# Substitutions in a minibinder against gamma-glutamylcyclotransferase

The surface covered by the binder on gamma-glutamylcyclotransferase from Sphingomonadales consisted largely of loops, with neighbouring parts of helices and strands. It presented several arginines, a few acidic side chains and accessible backbone groups.

Target sequence: MQGASDTMIVCLGWGSLIWSPRSLPNDGEWRGDGPRLPIEFARVASDQRLTLVIHENSPPVTVLWTRMTSSSLDEAVEALAVREGCSRESIGFWSEAHSSAHPKIREIENWAKDRELESVVWTALRPGFPGKRGTPITCREALDHLSGLEGNQRAVAEKYVRKAPVQTATPYRAEIERAFGWTPI

Starting binder, 66 residues: SFADLSDDELKRLFEELKRAYDRNQRDGYDRELDNALDYLLHKIFQEFFRRHGPDFLKNLDFDFGN

In silico complex, binder last:
């Protein structure tokens, strides 16, 4: 039963997981027909990048997905937490038997059932500035934050925005492109 | 001030704060404590970035983002 061909654990992706999966144990392929989720550049990460998170008030985009090579949902949750450098409590998950509380869980559940998936994991880091998690960053705040970056912090932030998949076409991304010229690469 | 700590002292402090952060997520969540710990971890991260640049931060295994 090893390599359980009937076990389908998937991870959702919309940003740097696609181009920098690091330790994520996946099959190396990202498929572009994931669920539609409200994703936005609404979190300032510890290194000052403006990063993508689920943001309930944003228009949805079609996210990507990859097959995890983990043997169980618990292992997949742990592996994603390791890749993200966050606690397991910041990892969303769904299966028939267990799921995390999540405002968009029904969208993910419906998508997963349509594809006969056993389970799904995703990054559920909260929006906001450091010390103010849970409070959404506005577009004006996002632009002001990026405008204030210099040197290496700015270069790293620019790379993150520009390398996000083209299909992660969010309202803030459009404004960032207009203000800074940071088009997809 | 974090700027006055050695790299070793700062790494130890980071690890202690990260353990507290993880406990608060698991063992009885307190929002005020969460915000305080998140902020302190952020400040330590920024100080390491200032000292050593972006390549060093990859070794901290924290807050990479999707």
């Amino acid at each position: 039963m090893q390599g359980a061909s009937d076990t389908m654990i998937v991870c959702l992706g919309w940003g740097s997981l696609i181009w920098s999966p690091r330790s994520l144990p996946n099959d190396g392929e990202w498929r572009g027909d994931g669920p539609r989720l409200p994703i936005e550049f609404a979190r300032v990460a510890s290194d000052q990048r403006l990063t993508l998170v689920i943001h309930e008030n944003s228009p949805p985009v079609t996210v990507l997905w990859t097959r995890m090579t983990s043997s169980s949902l618990d292992e997949a949750v742990e592996a994603l937490a390791v890749r993200e450098g966050c606690s397991r409590e910041s990892i969303g998950f769904w299966s028939e038997a267990h799921s995390s509380a999540h405002p968009k869980i029904r969208e993910i559940e419906n998508w997963a059932k349509d594809r006969e998936l056993e389970s799904v994991v995703w990054t559920a880091l909260r929006p906001g500035f450091p010390g103010k998690r849970g409070t959404p960053i506005t577009c004006r705040e996002a632009l002001d934050h990026l405008s204030g970056l210099e040197g290496n912090q700015r270069a790293v932030a620019e790379k993150y925005v520009r390398k996000a998949p083209v299909q992660t076409a969010t309202p803030y991304r459009a404004e960032i492109e207009r203000a800074f010229g940071w088009t997809p690469i | 001030s974090f700027a006055d700590l050695s790299d070793d002292e700062l790494k130890r402090l980071f690890e202690e704060l990260k353990r507290a952060y993880d406990r608060n997520q698991r063992d009885g969540y307190d929002r005020e404590l969460d915000n305080a710990l998140d902020y302190l971890l952020h400040k330590i991260f920024q100080e390491f970035f200032r000292r050593h640049g972006p390549d060093f931060l990859k070794n901290l295994d924290f807050d990479f983002g999707n």

All structures and outcomes reported here were predicted computationally and have not been verified by experiment. Each variant was built on and compared with the template, meaning the best design at that point.

## H42->F and F64->I

Binder H42, in helix 2, hydrogen-bonded to the backbone of target S46 and touched P130. Binder F64, in the C-terminal tail, lay against target R22, R83 and E84. Predicted affinity decreased following these substitutions. No reliable complex emerged. Losing the histidine's hydrogen bond may have mattered, but the two effects could not be separated.

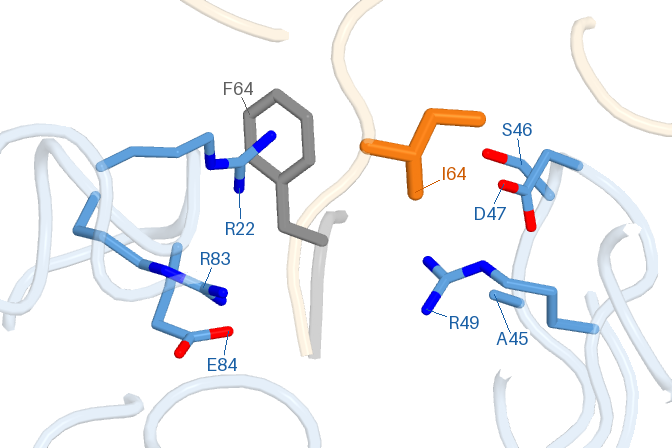
F64->I near target R22, R83 and E84, with the old side chain gray, the new one orange and target residues blue. Dashes in these pictures mark polar contacts in a single prediction; the text follows the consensus of the predictions, so the two can differ.

## F49->W, L57->A and F64->Y

Binder F49 rested on target N152 and Q153, L57 on target D47, and F64 on target R22, R83 and E84. Introduced together, the substitutions were a setback for predicted binding. The binder could not be placed with confidence, leaving it unclear whether the larger aromatics or the shortened leucine were responsible.

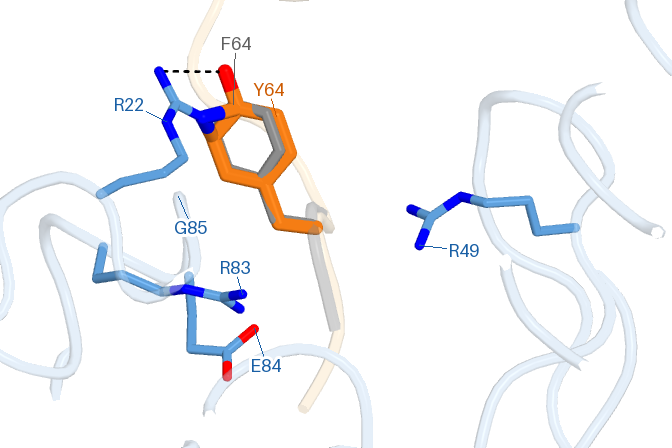
F64->Y beside target R22, R83 and E84.

## Y39->N, D63->H and F64->Q

Binder Y39 grazed target P130 and G131, D63 formed salt bridges with target R43 and R133, and F64 lay against target R22, R83 and E84. According to the model, this set left binding about the same, and it was not kept.

Binder H63 hydrogen-bonded to target R43 and touched C86 and L125, while binder Q64 hydrogen-bonded to target R22. Both retained their backbone bonds to target E84. New hydrogen bonds, including those from binder Q46, may have offset the lost salt bridges.

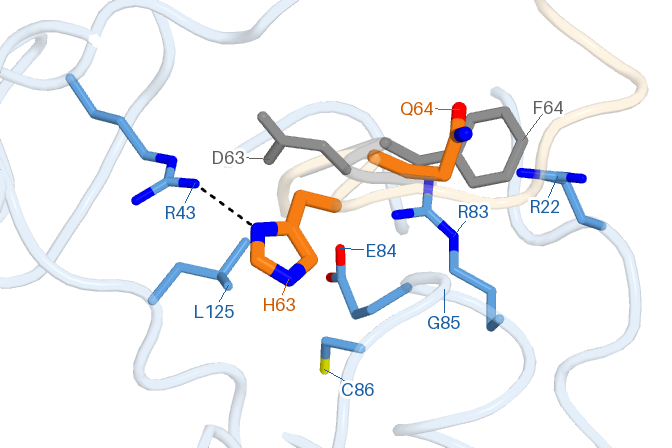
D63->H and F64->Q among target R22, R43, E84 and L125.

## N66->P

The binder's terminal N66 hydrogen-bonded to the backbone of target L12, W14, G15 and S16, and also to E84, T123 and Y160. The proline variant underperformed the template in predicted binding. It had no dependable pose, plausibly because proline lacks both the side-chain amide and the backbone NH of asparagine.

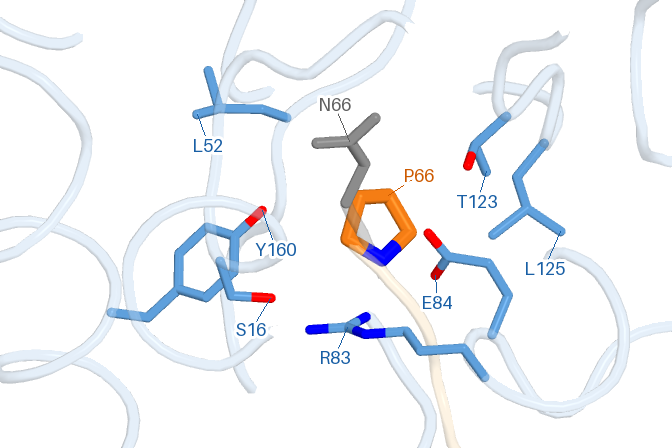
N66->P near target S16, E84, T123 and Y160.

## R31->E

Binder R31, in helix 2, made only glancing contact with target R133. Reversing its charge weakened the predicted interaction. The binding mode became uncertain, and the contacts did not explain why, since an acid might have been expected to suit a nearby arginine.

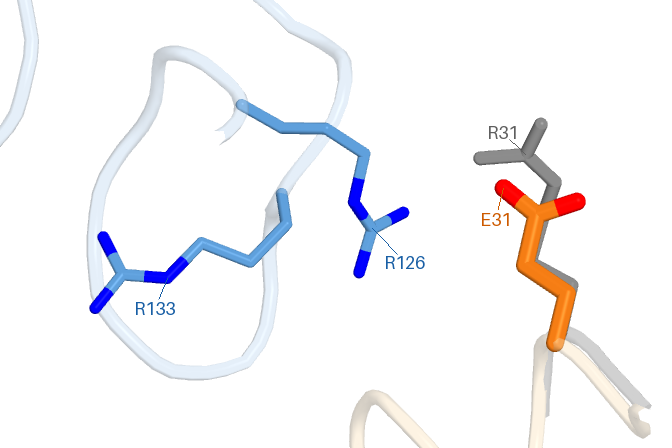
R31->E with target R126 and R133.

## D22->T and N66->L

Binder D22, in helix 1, brushed target S87, while N66 made its hydrogen bonds around target W14 and T123. Modelled binding of this variant was weaker than that of the template. No trustworthy pose was obtained. Leucine, like proline, cannot replace the amide's hydrogen bonds, although D22->T may also have contributed.

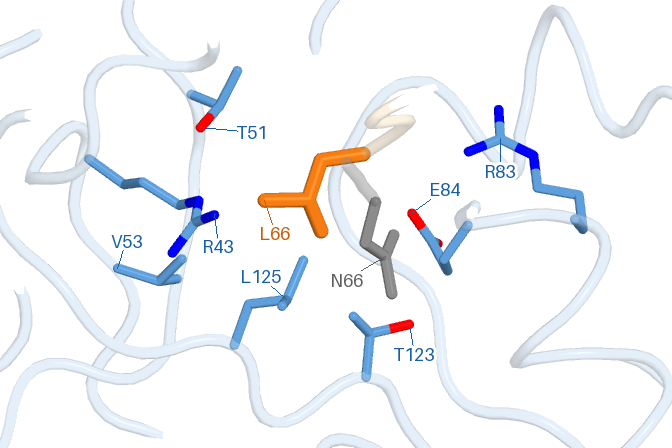
N66->L near target R43, E84, T123 and L125.

## N35->E, P54->G and G65->N

Binder N35 touched target G131, P54 sat against target N152 and V156, and the G65 backbone hydrogen-bonded to target S16, R83 and E84. Computed affinity fell relative to the template. The complex was unresolved; crowding at position 65 or a looser helix 3 were possible causes, neither tested alone.

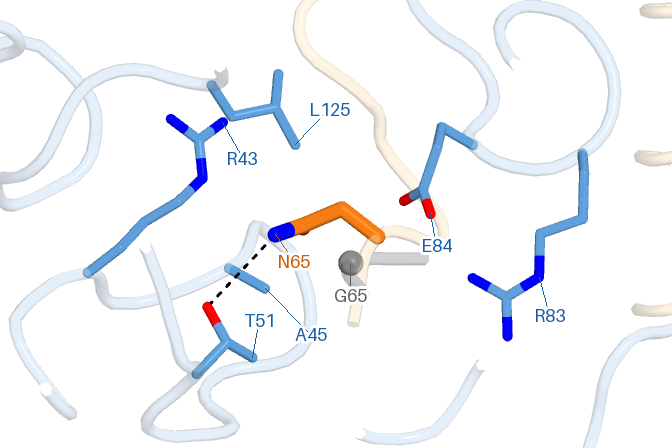
G65->N near target R43, R83 and E84.

## Q25->A and L57->R

Binder Q25, in helix 1, contacted target S87 and E89, and L57, in helix 3, lay against target D47. In this binder, the pair was an improvement for predicted binding, and the variant became the template.

Binder A25 still touched target E89, and R57 formed a salt bridge with target D47, despite the like charge of target R49 nearby. Giving that carboxylate a charged partner in place of a hydrocarbon was a plausible source of the gain, though the alanine's share was unknown.

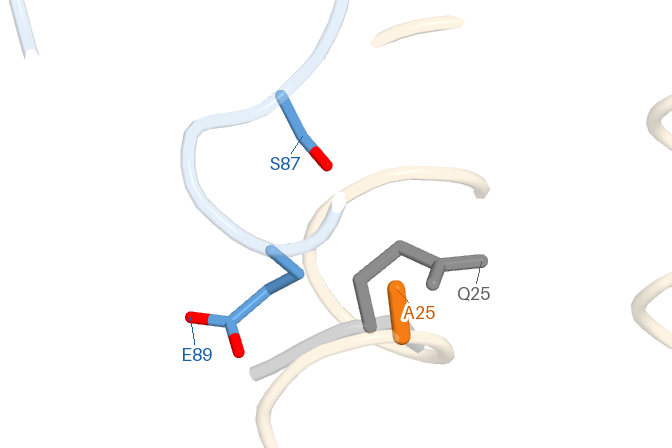
Q25->A beside target S87 and E89.

## K58->D, D61->P and F64->I

Binder K58 had no persistent target contact, D61 formed a salt bridge with target R22, and F64 rested on target R22 and E84. The model indicated increased binding, and all three substitutions were carried forward.

Binder D58 and P61 lightly touched target R22, while I64 packed against it and preserved the backbone bonds to target R49 and E84. The backbone of binder F62 gained a hydrogen bond to target S46 as binder D63 lost one. Proline may have stiffened the tail while D58 kept an acid near the arginine. Isoleucine's acceptance here cast suspicion on H42->F in the first variant, although the backgrounds differed.

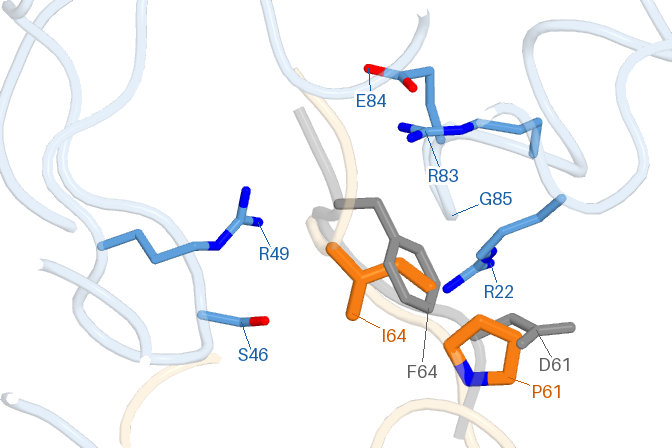
F64->I and D61->P near target R22, E84 and G85.

## F45->M and G53->A

Binder F45, in helix 2, leaned on target S46, and loop residue G53 skimmed target N152. This set fell far short of the template in predicted binding. Binder M45 still met target S46 and the A53 backbone hydrogen-bonded to target N152, but binder F62 no longer packed against target S46. These modest changes did not account for so large a loss.

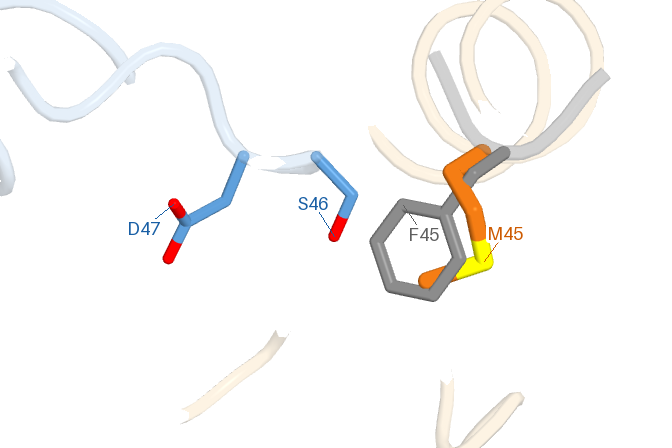
F45->M beside target S46 and D47.

## D38->N, F45->K and P61->A

Binder D38 formed a salt bridge with target R133 and a hydrogen bond to the G131 backbone. Binder F45 touched target S46, and P61 grazed target R22 and G85. Together the substitutions greatly weakened the modelled interaction. No convincing pose remained. Removing an acid and adding a lysine probably suited this arginine-rich surface poorly.

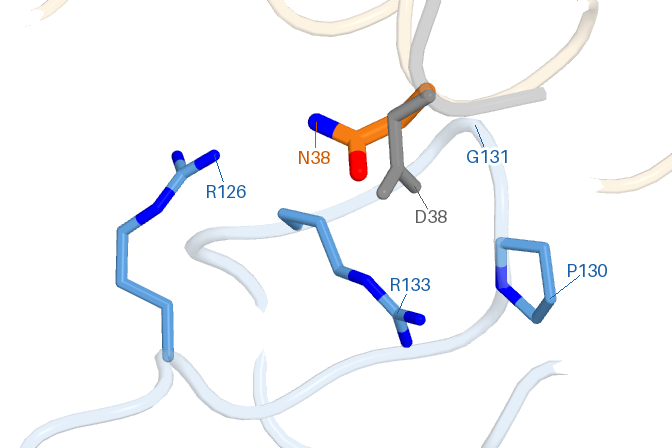
D38->N near target R126, G131 and R133.

## F45->L and I64->A

Binder F45 contacted target S46, and the I64 side chain contacted target R22. This variant's predicted binding was far weaker than the template's. Binder L45 scarcely reached target S46, and A64 kept its backbone bonds but lost target R22. Reduced packing at either site may have been responsible.

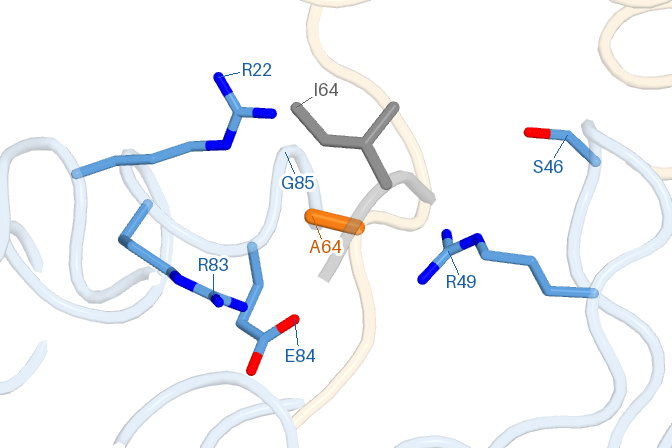
I64->A near target R22, R49 and E84.

## N35->F and Q46->D

In helix 2, binder N35 touched target G131 and hydrogen-bonded to the R133 backbone, while binder Q46 hydrogen-bonded to target Q48. Expected affinity dropped sharply following the substitutions. The binder's placement was unreliable. Neither new side chain could donate a hydrogen bond as the amides could, which offered one explanation.

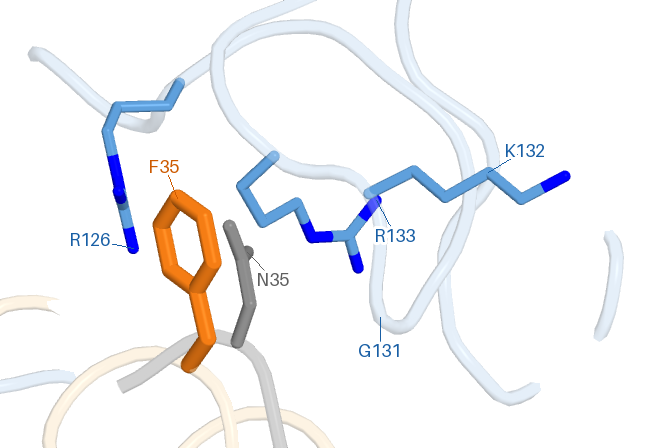
N35->F near target G131, K132 and R133.

## R26->H, D38->E and F49->N

Binder R26 brushed target E89, D38 engaged target G131 and R133, and F49 covered target D47, N152 and Q153. The combination was a large setback for predicted binding. Without a credible pose, the cause could only be inferred: glutamate may have been too long for the aspartate's site, or asparagine too small to replace the ring.

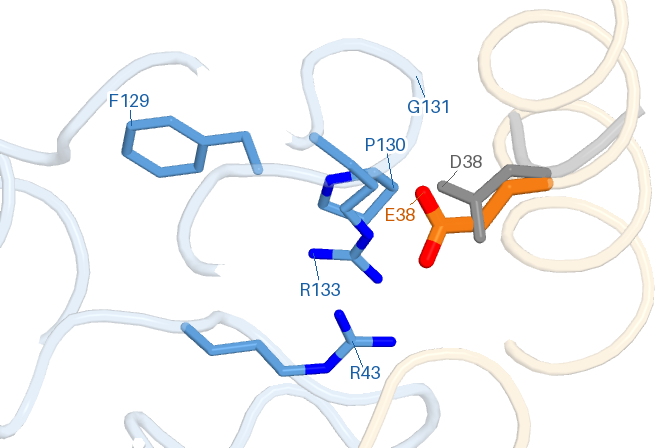
D38->E, with the variant overlaid on the template's pose, near target G131 and R133.

## F62->H

Binder F62, in the tail, packed against target S46 and hydrogen-bonded to it through its backbone. According to the model, histidine greatly increased binding, and this variant became the template.

Binder H62 made only light contact with target S46, E84 and G85. The new interactions arose in helix 1, where binder K18 hydrogen-bonded to the backbone of target G85, Y21 hydrogen-bonded to target R126, and D22 met target S87. The smaller, more polar ring may have let that helix settle against the target, making the benefit indirect.

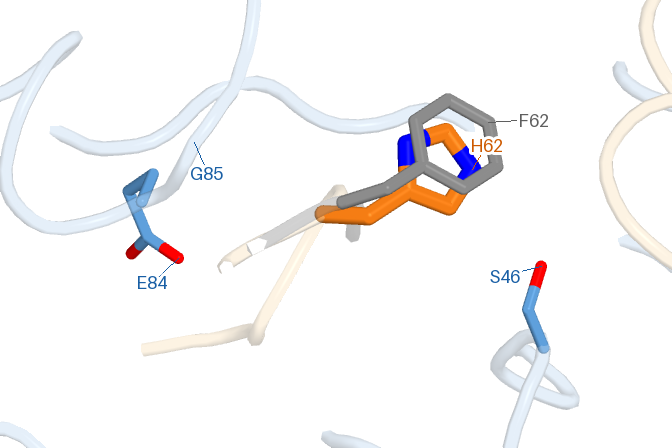
F62->H beside target S46, E84 and G85.

## Q46->L, R57->K and I64->M

Binder Q46 touched target Q48, R57 paired with target D47, and I64 lay against target R22, R83 and E84. The set roughly matched the template in predicted binding and was not adopted. Binder L46 contacted target D47 and Q48, K57 kept the salt bridge, and M64 retained the isoleucine's partners. Each replacement apparently did much the same job as its predecessor.

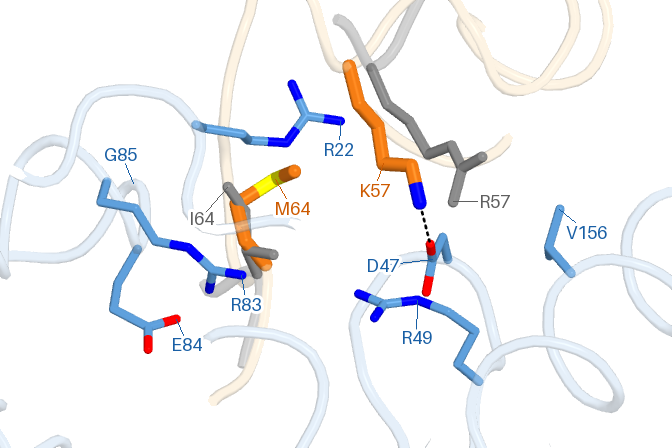
I64->M and R57->K among target R22, D47, R49 and E84.

## D58->F

In the current template, binder D58 formed a salt bridge from helix 3 to target R22. Phenylalanine greatly weakened the predicted interaction. It found no lasting target contact, and binder Y21 and Y29 lost their hydrogen bonds to target R126. The charge pair probably helped to hold the wider interface in position.

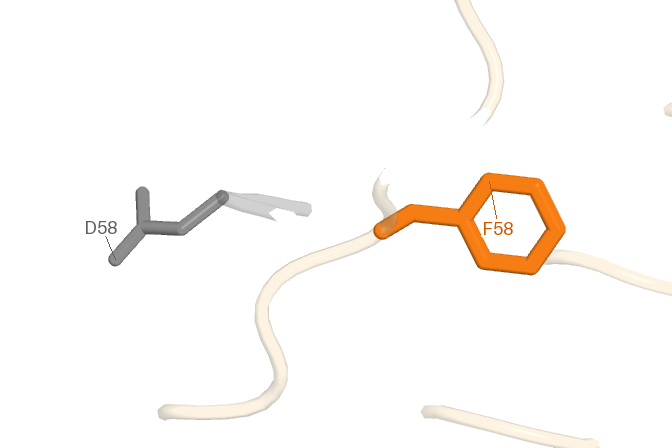
D58->F, with the template overlaid on the variant's pose and no target residue near enough to draw.

## D22->Q and D58->V

Binder D22 rested on target S87, and D58 paired with target R22. Computed binding of this variant was far weaker than that of the template. No reliable complex was found. The result was consistent with a need for that salt bridge in this template, although D22->Q was not isolated.

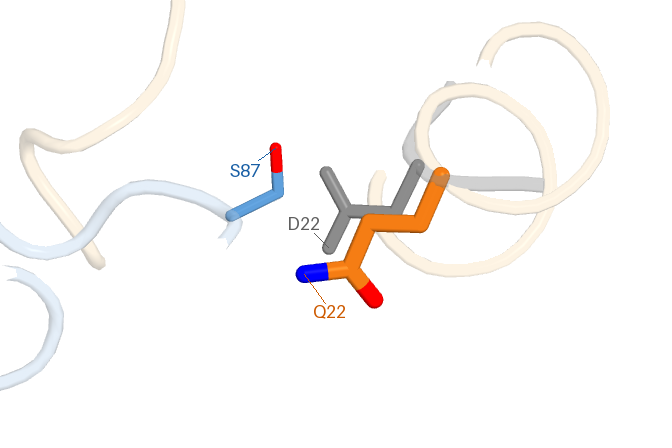
D22->Q, with the variant overlaid on the template's pose, beside target S87.

## The final design and what the predictions favored

The best design was the F62->H variant, which also carried Q25->A, L57->R, K58->D, D61->P and F64->I. Its interface was modelled with confidence, and its predicted binding was far better than that of the starting binder.

Final binder: SFADLSDDELKRLFEELKRAYDRNARDGYDRELDNALDYLLHKIFQEFFRRHGPDFRDNLPHDIGN

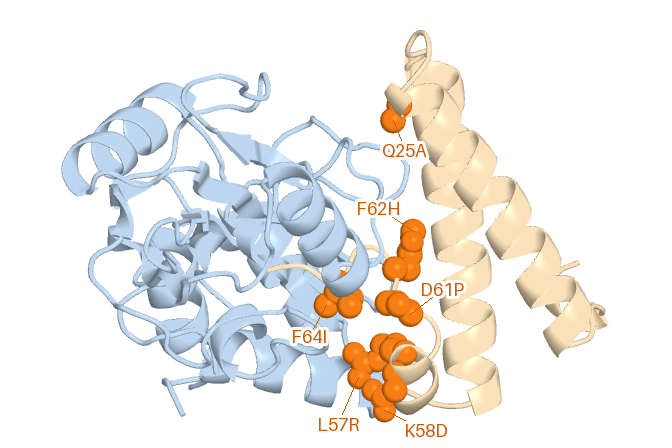
The final complex, with the target pale blue, the binder pale orange and side chains differing from the start as orange spheres.

The predictions favored a tail secured by backbone hydrogen bonds from binder positions 63 to 66 and ending in asparagine, whose amide reached the target backbone at L12 and W14. Binder position 64 accommodated isoleucine or methionine against target R22, and position 62 strongly preferred histidine to phenylalanine.

Elsewhere they favored complementary charges: aspartate at binder position 58 for target R22, arginine or lysine at 57 for target D47, and probably aspartate at 38 for target R133. Along binder helix 2, the better designs retained N35, H42, F45 and F49, although the evidence for these came only from combined substitutions.

The predictions argued against hydrophobic replacements for binder D58, proline or leucine at 66, an acid at 31, and giving up the aromatic ring at 45. Direct contacts were an incomplete guide, since a lightly touching residue could still matter to the modelled fit of the whole binder.